Side-chain replacements in a minibinder against a MerR family regulator

The target is a MerR regulatory family protein from Lactobacillaceae, possibly a single domain of it: MKQEKLTIGQFSELVGLSTYTLRYYENEHLIVPKRDDNNRRFYTQDDVKWLGFLLHLKGTGMTMSEIKTYVQFRAQGDSTNRKRQKLLEEVKKRALDQIAETKRNLEVISHKIDWYDKKENAVIDEDESFENYLEKMKNNKGEA

The starting design is a minibinder of 69 residues: SKKAVEILKNIIVDALEELKGKGMDSAYKSLSDSFDKLIKEAEKSGMSVDELRRRLFKIFIQIEAVLYD

This is the structural model for those sequences.
């Protein structure tokens, strides 16, 4: 199957990143486009696949420095398997901490939605503060 | 653009076939279902070309996350 040669503008449109961001990634040696006979950048399907992987890493919460380190380790082959594992474990722990924080924040919002509903339906006093409502909810769940 | 969407669809199909070829059947089924669901949703709704491109690329990211070591 024939790979399409994409200009930086076409690649930018395809992946949804600005040409400024793509040049930044090139400067950091994360994306190395090929050059045509006129020394103009072009990108291929292989570059789209590689960028997909890089954006996955960024989406896990890796810093740019960590992404560069991981890519360097990967280029060195199996001798760095343990180093890559350790880096991923650190990223995993950080991501799990963020998930837990988000879940706690979501739980508070869910209780606030319920508090408003009960006030609007006269199930609780209109003057009951959210703080008091939460304290009552904690005591009831603890007793169950 | 419509051209970017067609390129992404083709790239996703190729990447899904790579998942299948590597025996990653659970990932293949899950991501293929996500792809098919998005295409059906886009056909039924007034989803913009840019929104479709964006969501297709997100599915592609998920596929490449599994394919790369």
């Amino acid at each position: 199957m024939k790979q399409e040669k994409l200009t930086i503008g076409q690649f930018s449109e395809l992946v949804g990143l600005s040409t400024y961001t793509l040049r930044y990634y090139e400067n950091e040696h994360l994306i190395v486009p090929k050059r045509d006979d006129n020394n103009r950048r072009f990108y291929t399907q292989d570059d789209v696949k590689w960028l997909g992987f890089l954006l996955h890493l960024k989406g896990t919460g890796m810093t740019m420095s960590e992404i560069k380190t991981y890519v360097q380790f990967r280029a060195q082959g199996d001798s760095t398997n343990r180093k890559r594992q350790k880096l991923l474990e650190e990223v995993k722990k950080r991501a799990l901490d963020q998930i837990a924080e988000t879940k706690r924040n979501l739980e508070v919002i869910s209780h606030k939605i319920d508090w408003y509903d009960k006030k609007e339906n006269a199930v609780i006093d209109e003057d009951e503060s959210f703080e008091n409502y939460l304290e009552k909810m904690k005591n009831n769940k603890g007793e169950a | 653009s419509k051209k970017a969407v067609e390129i992404l669809k083709n790239i996703i199909v190729d990447a899904l076939e790579e998942l299948k070829g590597k025996g990653m059947d659970s990932a293949y089924k899950s991501l293929s279902d996500s792809f098919d669901k998005l295409i059906k949703e886009a056909e039924k709704s007034g989803m913009s070309v840019d929104e479709l491109r964006r969501r297709l690329f997100k599915i592609f990211i998920q596929i490449e996350a599994v394919l790369y070591d």

The site is largely helical. Target Leu14 meets binder Ala4, Ile7 and Leu8 from helix 1 and Arg53 from helix 3. Helix 3 continues along the target surface running from Val48 to His56, where target Lys49 forms salt bridges with binder Glu18 and Glu64. The binder's terminal loop reaches target Trp50, Phe53 and Arg74. All structures and binding outcomes described here are computed, and none is measured.

1. I61W replaces an isoleucine in binder helix 3 that rests against target Leu55 and His56. After this replacement, the binder is predicted to show a loss in affinity relative to the starting design. The tryptophan touches target Gly52 and Leu55 but leaves His56, and binder Glu64 loses its salt bridge. The large ring may be hard to accommodate between the helices.

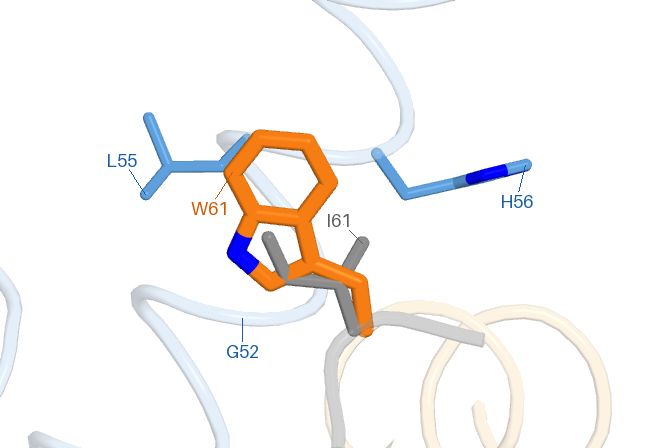
Close-up of I61W, with the old side chain in gray, the new one in orange, and target Gly52, Leu55 and His56 in blue. Only one of the repeated predictions is pictured each time, with dashes for its possible hydrogen bonds; the text goes by what most predictions agree on, which may be fewer bonds.

2. I61S puts a small polar residue in place of the same isoleucine, beside target Leu55 and His56. This variant roughly keeps its predicted affinity and is not carried forward. Serine lies against target Gly52 and hydrogen-bonds to its backbone, and binder Phe57 and Phe60 also reach that glycine. These gains may offset contacts lost here and at binder Lys3 and Ile11.

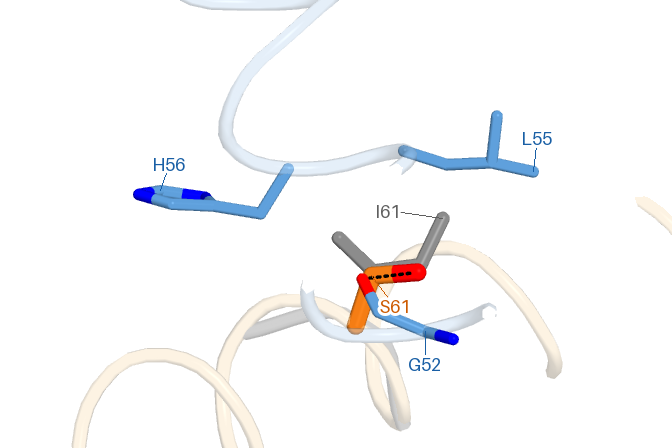
I61S beside target Gly52, Leu55 and His56.

3. D14S removes a charge from binder helix 1, where the aspartate only grazes target Met1 and Gln45. In the model, the binder ends up binding about as well as before, and Asp14 stays. Serine makes no lasting contact with the target, which suggests that this peripheral position contributes little.

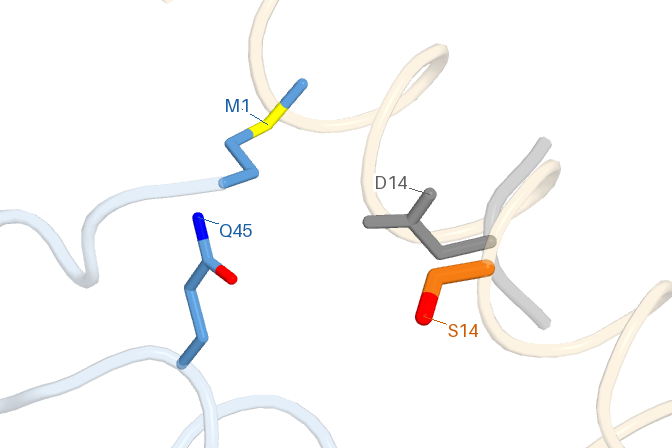
D14S with target Met1 and Gln45.

4. A65L enlarges an alanine in binder helix 3 that sits against target His56. Our model suggests that the replacement severely hinders recognition of the target. Leucine still touches His56, but binder Ile61 trades target Leu55 for Gly52, and binder Glu64 loses its salt bridge. The added bulk probably disturbs how the helix is seated.

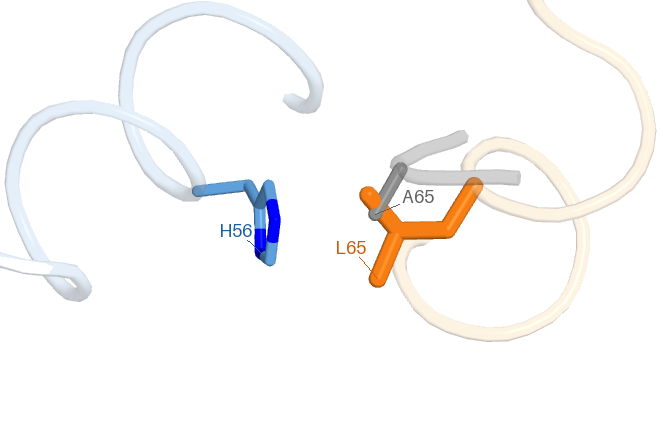
A65L beside target His56.

5. Y68L replaces the tyrosine in the binder's terminal loop, which contacts target Lys49, Trp50, Phe53 and Arg74. After Y68L, the binder is expected to show lower affinity than the best design so far. Leucine reaches only Phe53, and the salt bridge from binder Glu64 disappears. A branched aliphatic group seems unable to span the surface that the flat ring covers.

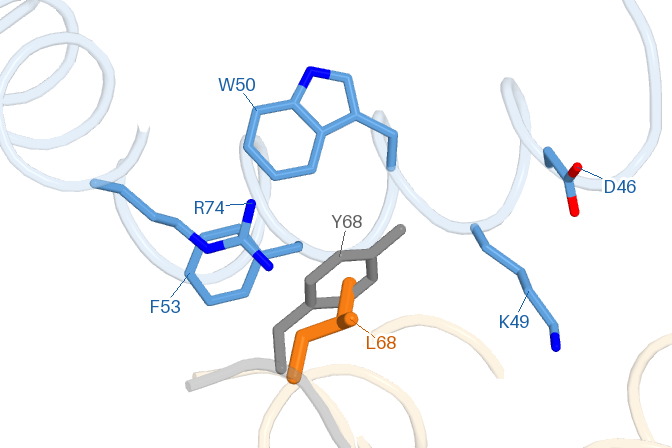
Y68L among target Asp46, Lys49, Trp50, Phe53 and Arg74.

6. D69L changes the binder's last residue, an aspartate that forms a salt bridge with target Arg74. The D69L variant loses affinity in the prediction. Leucine settles against target Phe53 and Tyr70, while binder Tyr68 exchanges its packing against target Trp50 and Arg74 for a backbone hydrogen bond to Arg74. Binder Glu64 also loses its salt bridge. The new hydrophobic contacts apparently do not repay these losses.

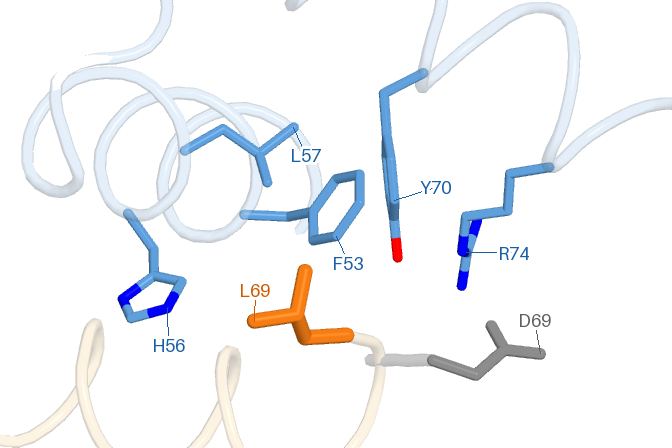
D69L with target Phe53, His56, Leu57, Tyr70 and Arg74.

7. E64A shortens the glutamate in binder helix 3 that lies along target Lys49 and pairs with its charge. The binder is predicted to end up binding about as well as before, and the replacement is not kept. Alanine and binder Phe60 both touch target Gly52, while binder Tyr68 leaves target Trp50 and Arg74. Closer packing at the glycine may compensate, so this salt bridge appears dispensable.

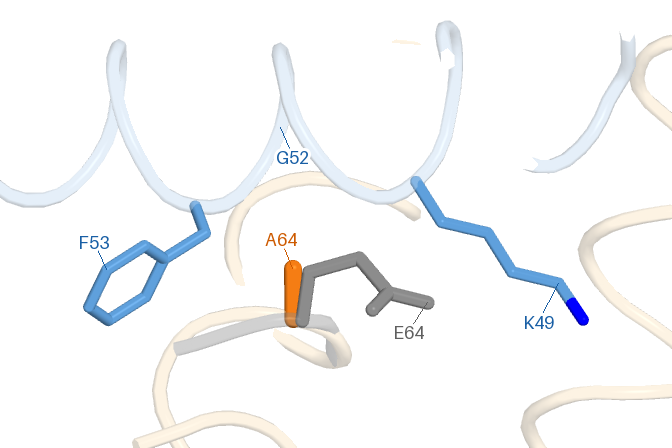
E64A with target Lys49, Gly52 and Phe53.

8. E64F exchanges the same glutamate, the partner of target Lys49, for an aromatic residue. Our model suggests that this hinders recognition. The ring lies against Lys49, as binder Ile11 now does, but the lysine loses its salt bridges to both binder Glu64 and Glu18. Binder Tyr68 also withdraws from target Lys49 and Arg74. Surrounding a charge with nonpolar groups while removing its partners is a plausible cost.

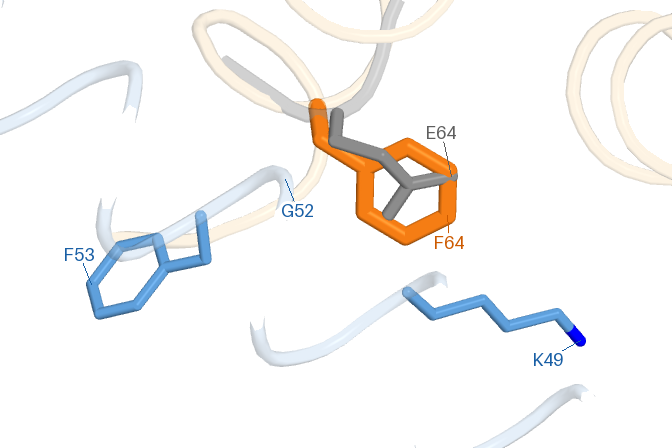
E64F beside target Lys49, Gly52 and Phe53.

9. I61L keeps the size of the binder side chain touching target Leu55 and His56 but moves its branch point. After I61L, the binder shows a computed loss in affinity relative to the best design so far. Leucine contacts only target Gly52, and binder Glu64 loses its salt bridge. Shape therefore seems to matter more here than hydrophobicity alone.

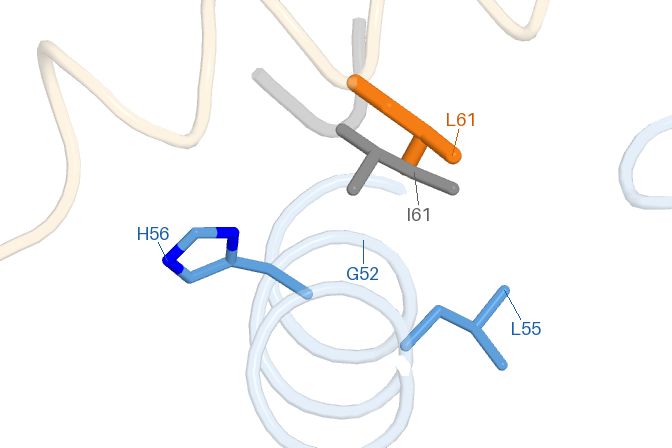
I61L with target Gly52, Leu55 and His56.

10. R53F replaces an arginine in binder helix 3 that leans on target Leu14 and hydrogen-bonds to its backbone. The variant is predicted to lose affinity. Phenylalanine preserves the packing but cannot donate the hydrogen bond. Binder Ser1 also loses its hydrogen bonds to target Glu13, and binder Lys3 its salt bridge to target Glu4, so the arginine may help secure this end of the interface.

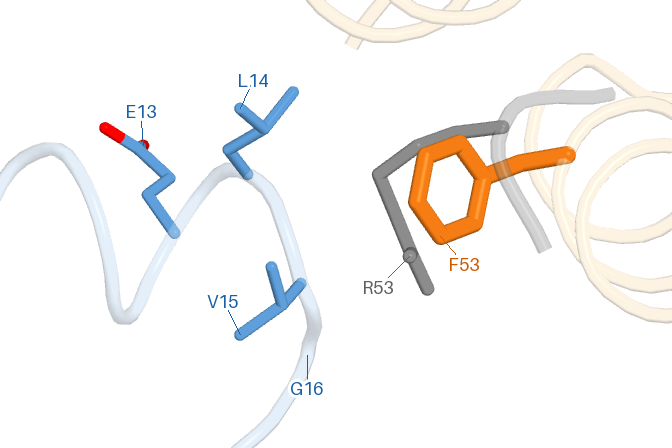
R53F with target Glu13, Leu14, Val15 and Gly16.

11. I61Y introduces a phenolic ring where the binder's isoleucine meets target Leu55 and His56. In the model, the binder ends up binding far worse. Tyrosine touches target Gly52 and His56 but not Leu55. These contacts do not explain the size of the loss, although the variants at this position together suggest a tight space that admits isoleucine or something smaller.

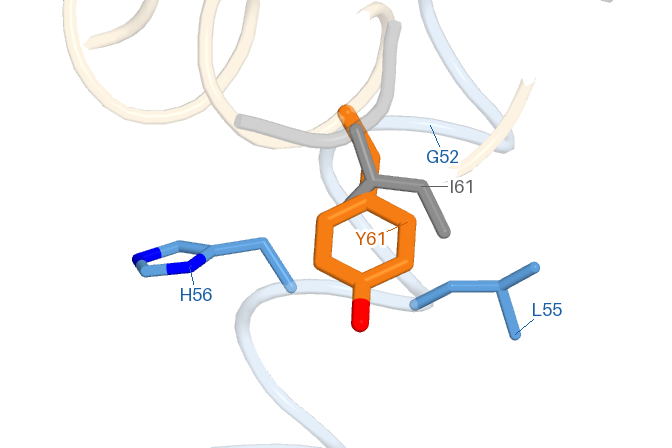
I61Y beside target Gly52, Leu55 and His56.

12. A65E places an acidic side chain where the binder's alanine touches target His56. Our model suggests that it greatly hinders recognition. Glutamate contacts the histidine without forming a salt bridge. Binder Ile61 leaves target Leu55, while target Lys49 loses its salt bridge with binder Glu64 and its contact with binder Tyr68. Since leucine fares similarly, size is a likelier cause than charge.

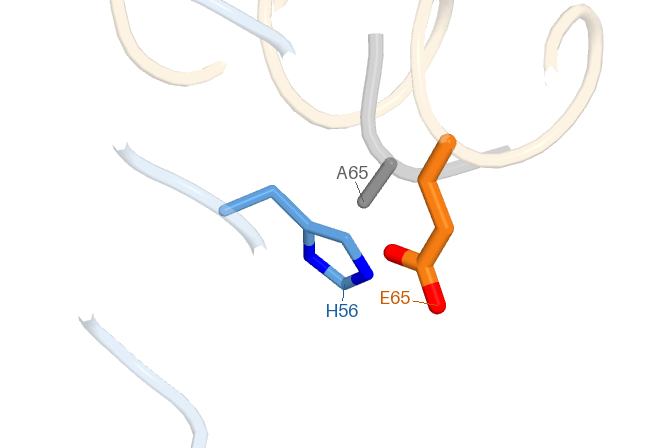
A65E beside target His56.

13. A65G removes the binder methyl group that rests on target His56. After A65G, the binder is predicted to show a gain in affinity, and this variant becomes the best design so far. Glycine scarcely reaches the histidine, and binder Phe60 now contacts target Gly52. Although glycine generally destabilizes helices, the room it frees may let helix 3 sit more closely against the target.

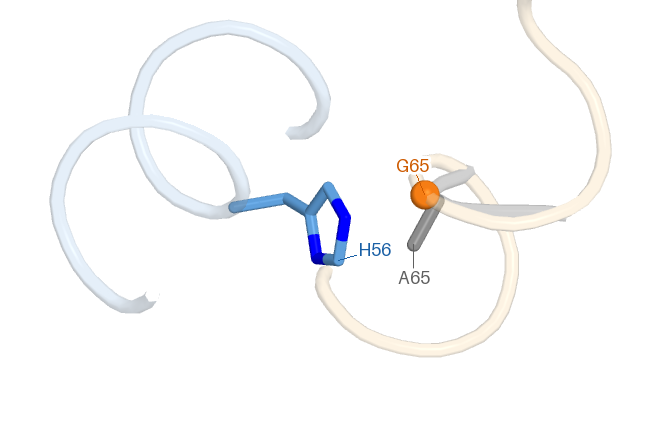
A65G beside target His56.

14. F57W, made in the design carrying Gly65, enlarges a ring in binder helix 3 that contacts target Val15 and Leu55. The variant roughly keeps its modelled affinity and is not adopted. Tryptophan retains those contacts, adds target Val48, Leu51 and Gly52, and hydrogen-bonds to the Val15 backbone. Binder Phe60, however, loses its contact with Gly52, which may cancel the benefit.

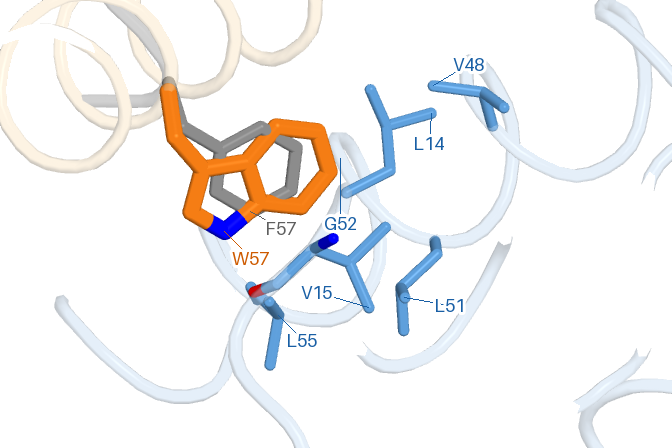
F57W among target Leu14, Val15, Val48, Leu51, Gly52 and Leu55.

15. Y68I replaces the binder's loop tyrosine, which in this design touches target Lys49, Trp50, Phe53 and Arg74 and hydrogen-bonds to the Trp50 backbone. The binder is expected to end up binding worse than the best design so far. Isoleucine, like leucine, retains only Phe53, again suggesting a need for a broad ring.

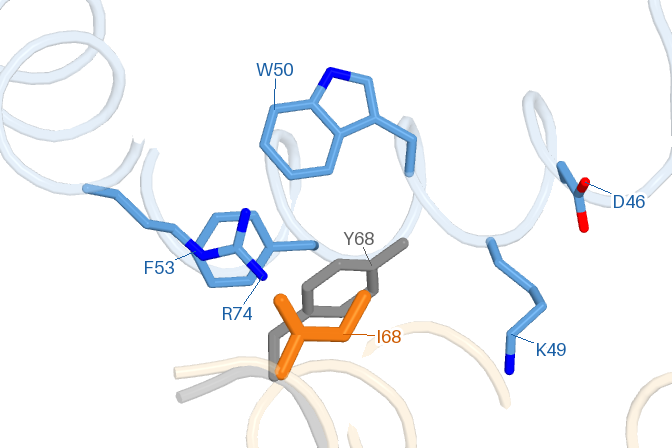
Y68I among target Asp46, Lys49, Trp50, Phe53 and Arg74.

16. Y68F removes only the hydroxyl from that tyrosine, the group bonded to the backbone of target Trp50. Our model suggests that recognition is essentially unaffected, and tyrosine is retained. Phenylalanine lacks the hydrogen bond but still contacts target Lys49, Trp50, Phe53 and Arg74. The ring thus appears to supply most of this residue's contribution.

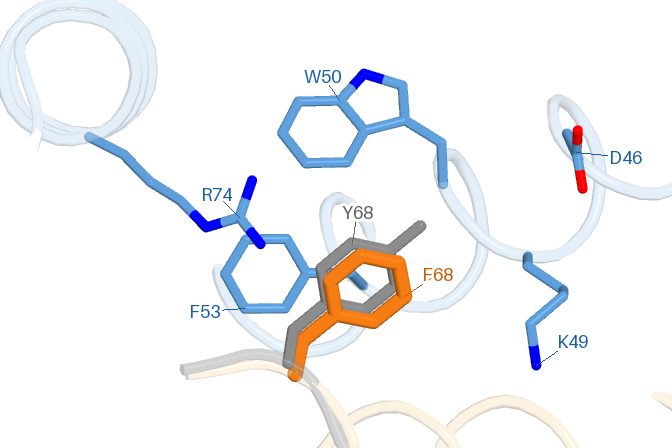
Y68F among target Asp46, Lys49, Trp50, Phe53 and Arg74.

17. E64N substitutes a shorter, neutral amide for the binder glutamate, which now touches target Gly52 as well as pairing with Lys49. After E64N, the binder shows a predicted loss in affinity relative to the best design so far. Asparagine only brushes target Lys49, Gly52 and Phe53, and binder Glu18 loses its salt bridge to Lys49. That bridge also breaks with phenylalanine but survives with alanine, which may account for the pattern at this position.

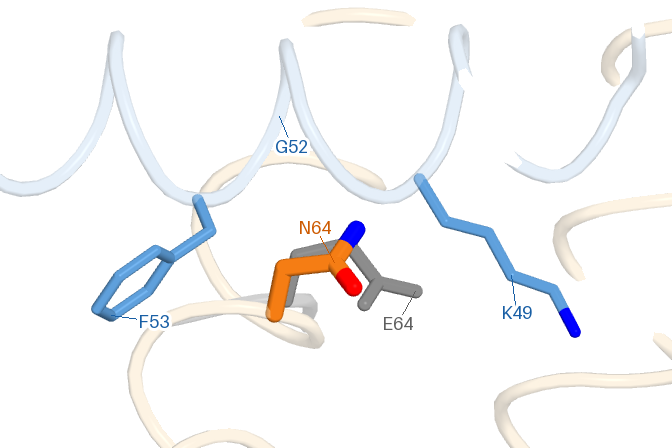
E64N with target Lys49, Gly52 and Phe53.

18. F57M replaces the binder ring lying against target Val15 and Leu55 with a flexible hydrophobic chain. The F57M variant gains affinity in the prediction and becomes the best design so far. Methionine keeps only the Val15 contact, so the contacts do not explain the gain. Its flexibility may allow a less strained fit than either aromatic residue.

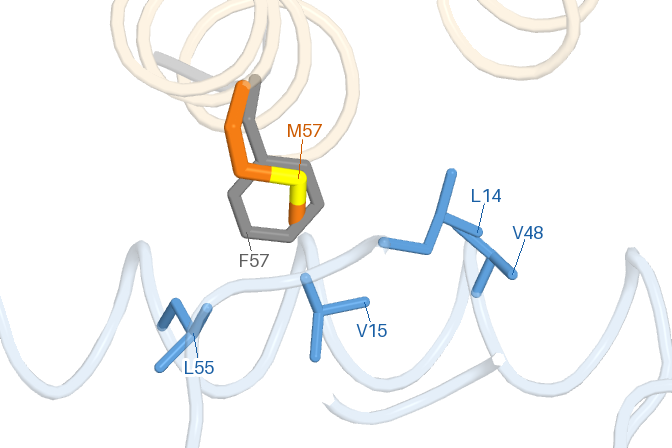
F57M with target Leu14, Val15, Val48 and Leu55.

19. Y68I is made again, now alongside Met57 and Gly65, where the binder's tyrosine still spans target Lys49, Trp50, Phe53 and Arg74 and bonds to the Trp50 backbone. In the model, the binder ends up binding worse, and tyrosine stays. Isoleucine again touches only Phe53. A new hydrogen bond from binder Arg53 to the backbone of target Glu13 apparently cannot make up for the missing ring.

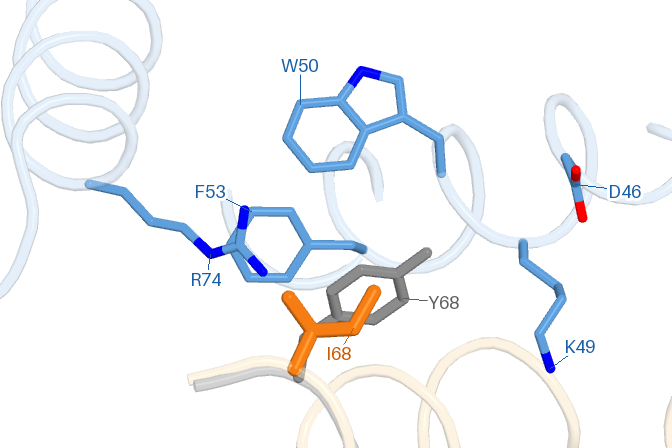
Y68I with target Asp46, Lys49, Trp50, Phe53 and Arg74.

The best design overall carries F57M and A65G, has a confidently modelled interface, and is predicted to bind better than the starting design: SKKAVEILKNIIVDALEELKGKGMDSAYKSLSDSFDKLIKEAEKSGMSVDELRRRLMKIFIQIEGVLYD

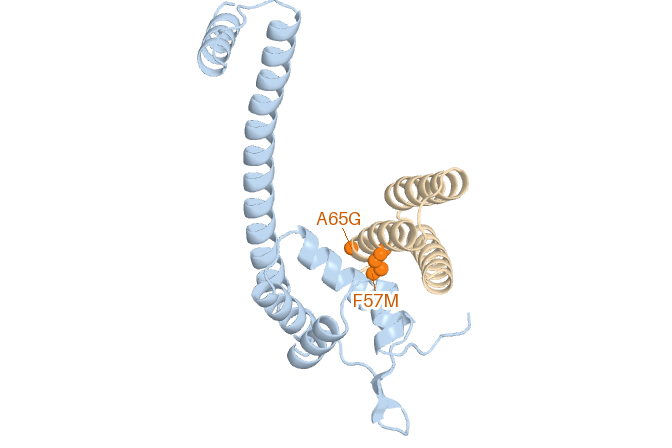
The whole final complex, with the target in pale blue, the binder in pale orange, and the side chains that differ from the start as orange spheres.

Against this target, the predictions favor a binder whose helix 3 fits closely over target Gly52 and His56, with binder Phe60 and Ile61 providing hydrophobic contact. Glycine is preferred at binder position 65, where leucine and glutamate are heavily penalized. Position 61 suits isoleucine and tolerates serine, but leucine, tryptophan and especially tyrosine are best avoided. At position 57, methionine is favored over aromatic residues, even though they touch more of the target.

Around this center, the predictions favor an aromatic ring at binder position 68, aspartate at 69 facing target Arg74, and arginine at 53 bonded to the backbone of target Leu14. They also appear to favor keeping binder Glu18 paired with target Lys49, with glutamate or alanine at position 64 rather than phenylalanine or asparagine. The main changes they disfavor are added bulk near target His56, loss of the ring in the binder's terminal loop, and large hydrophobic residues in place of its charged contacts.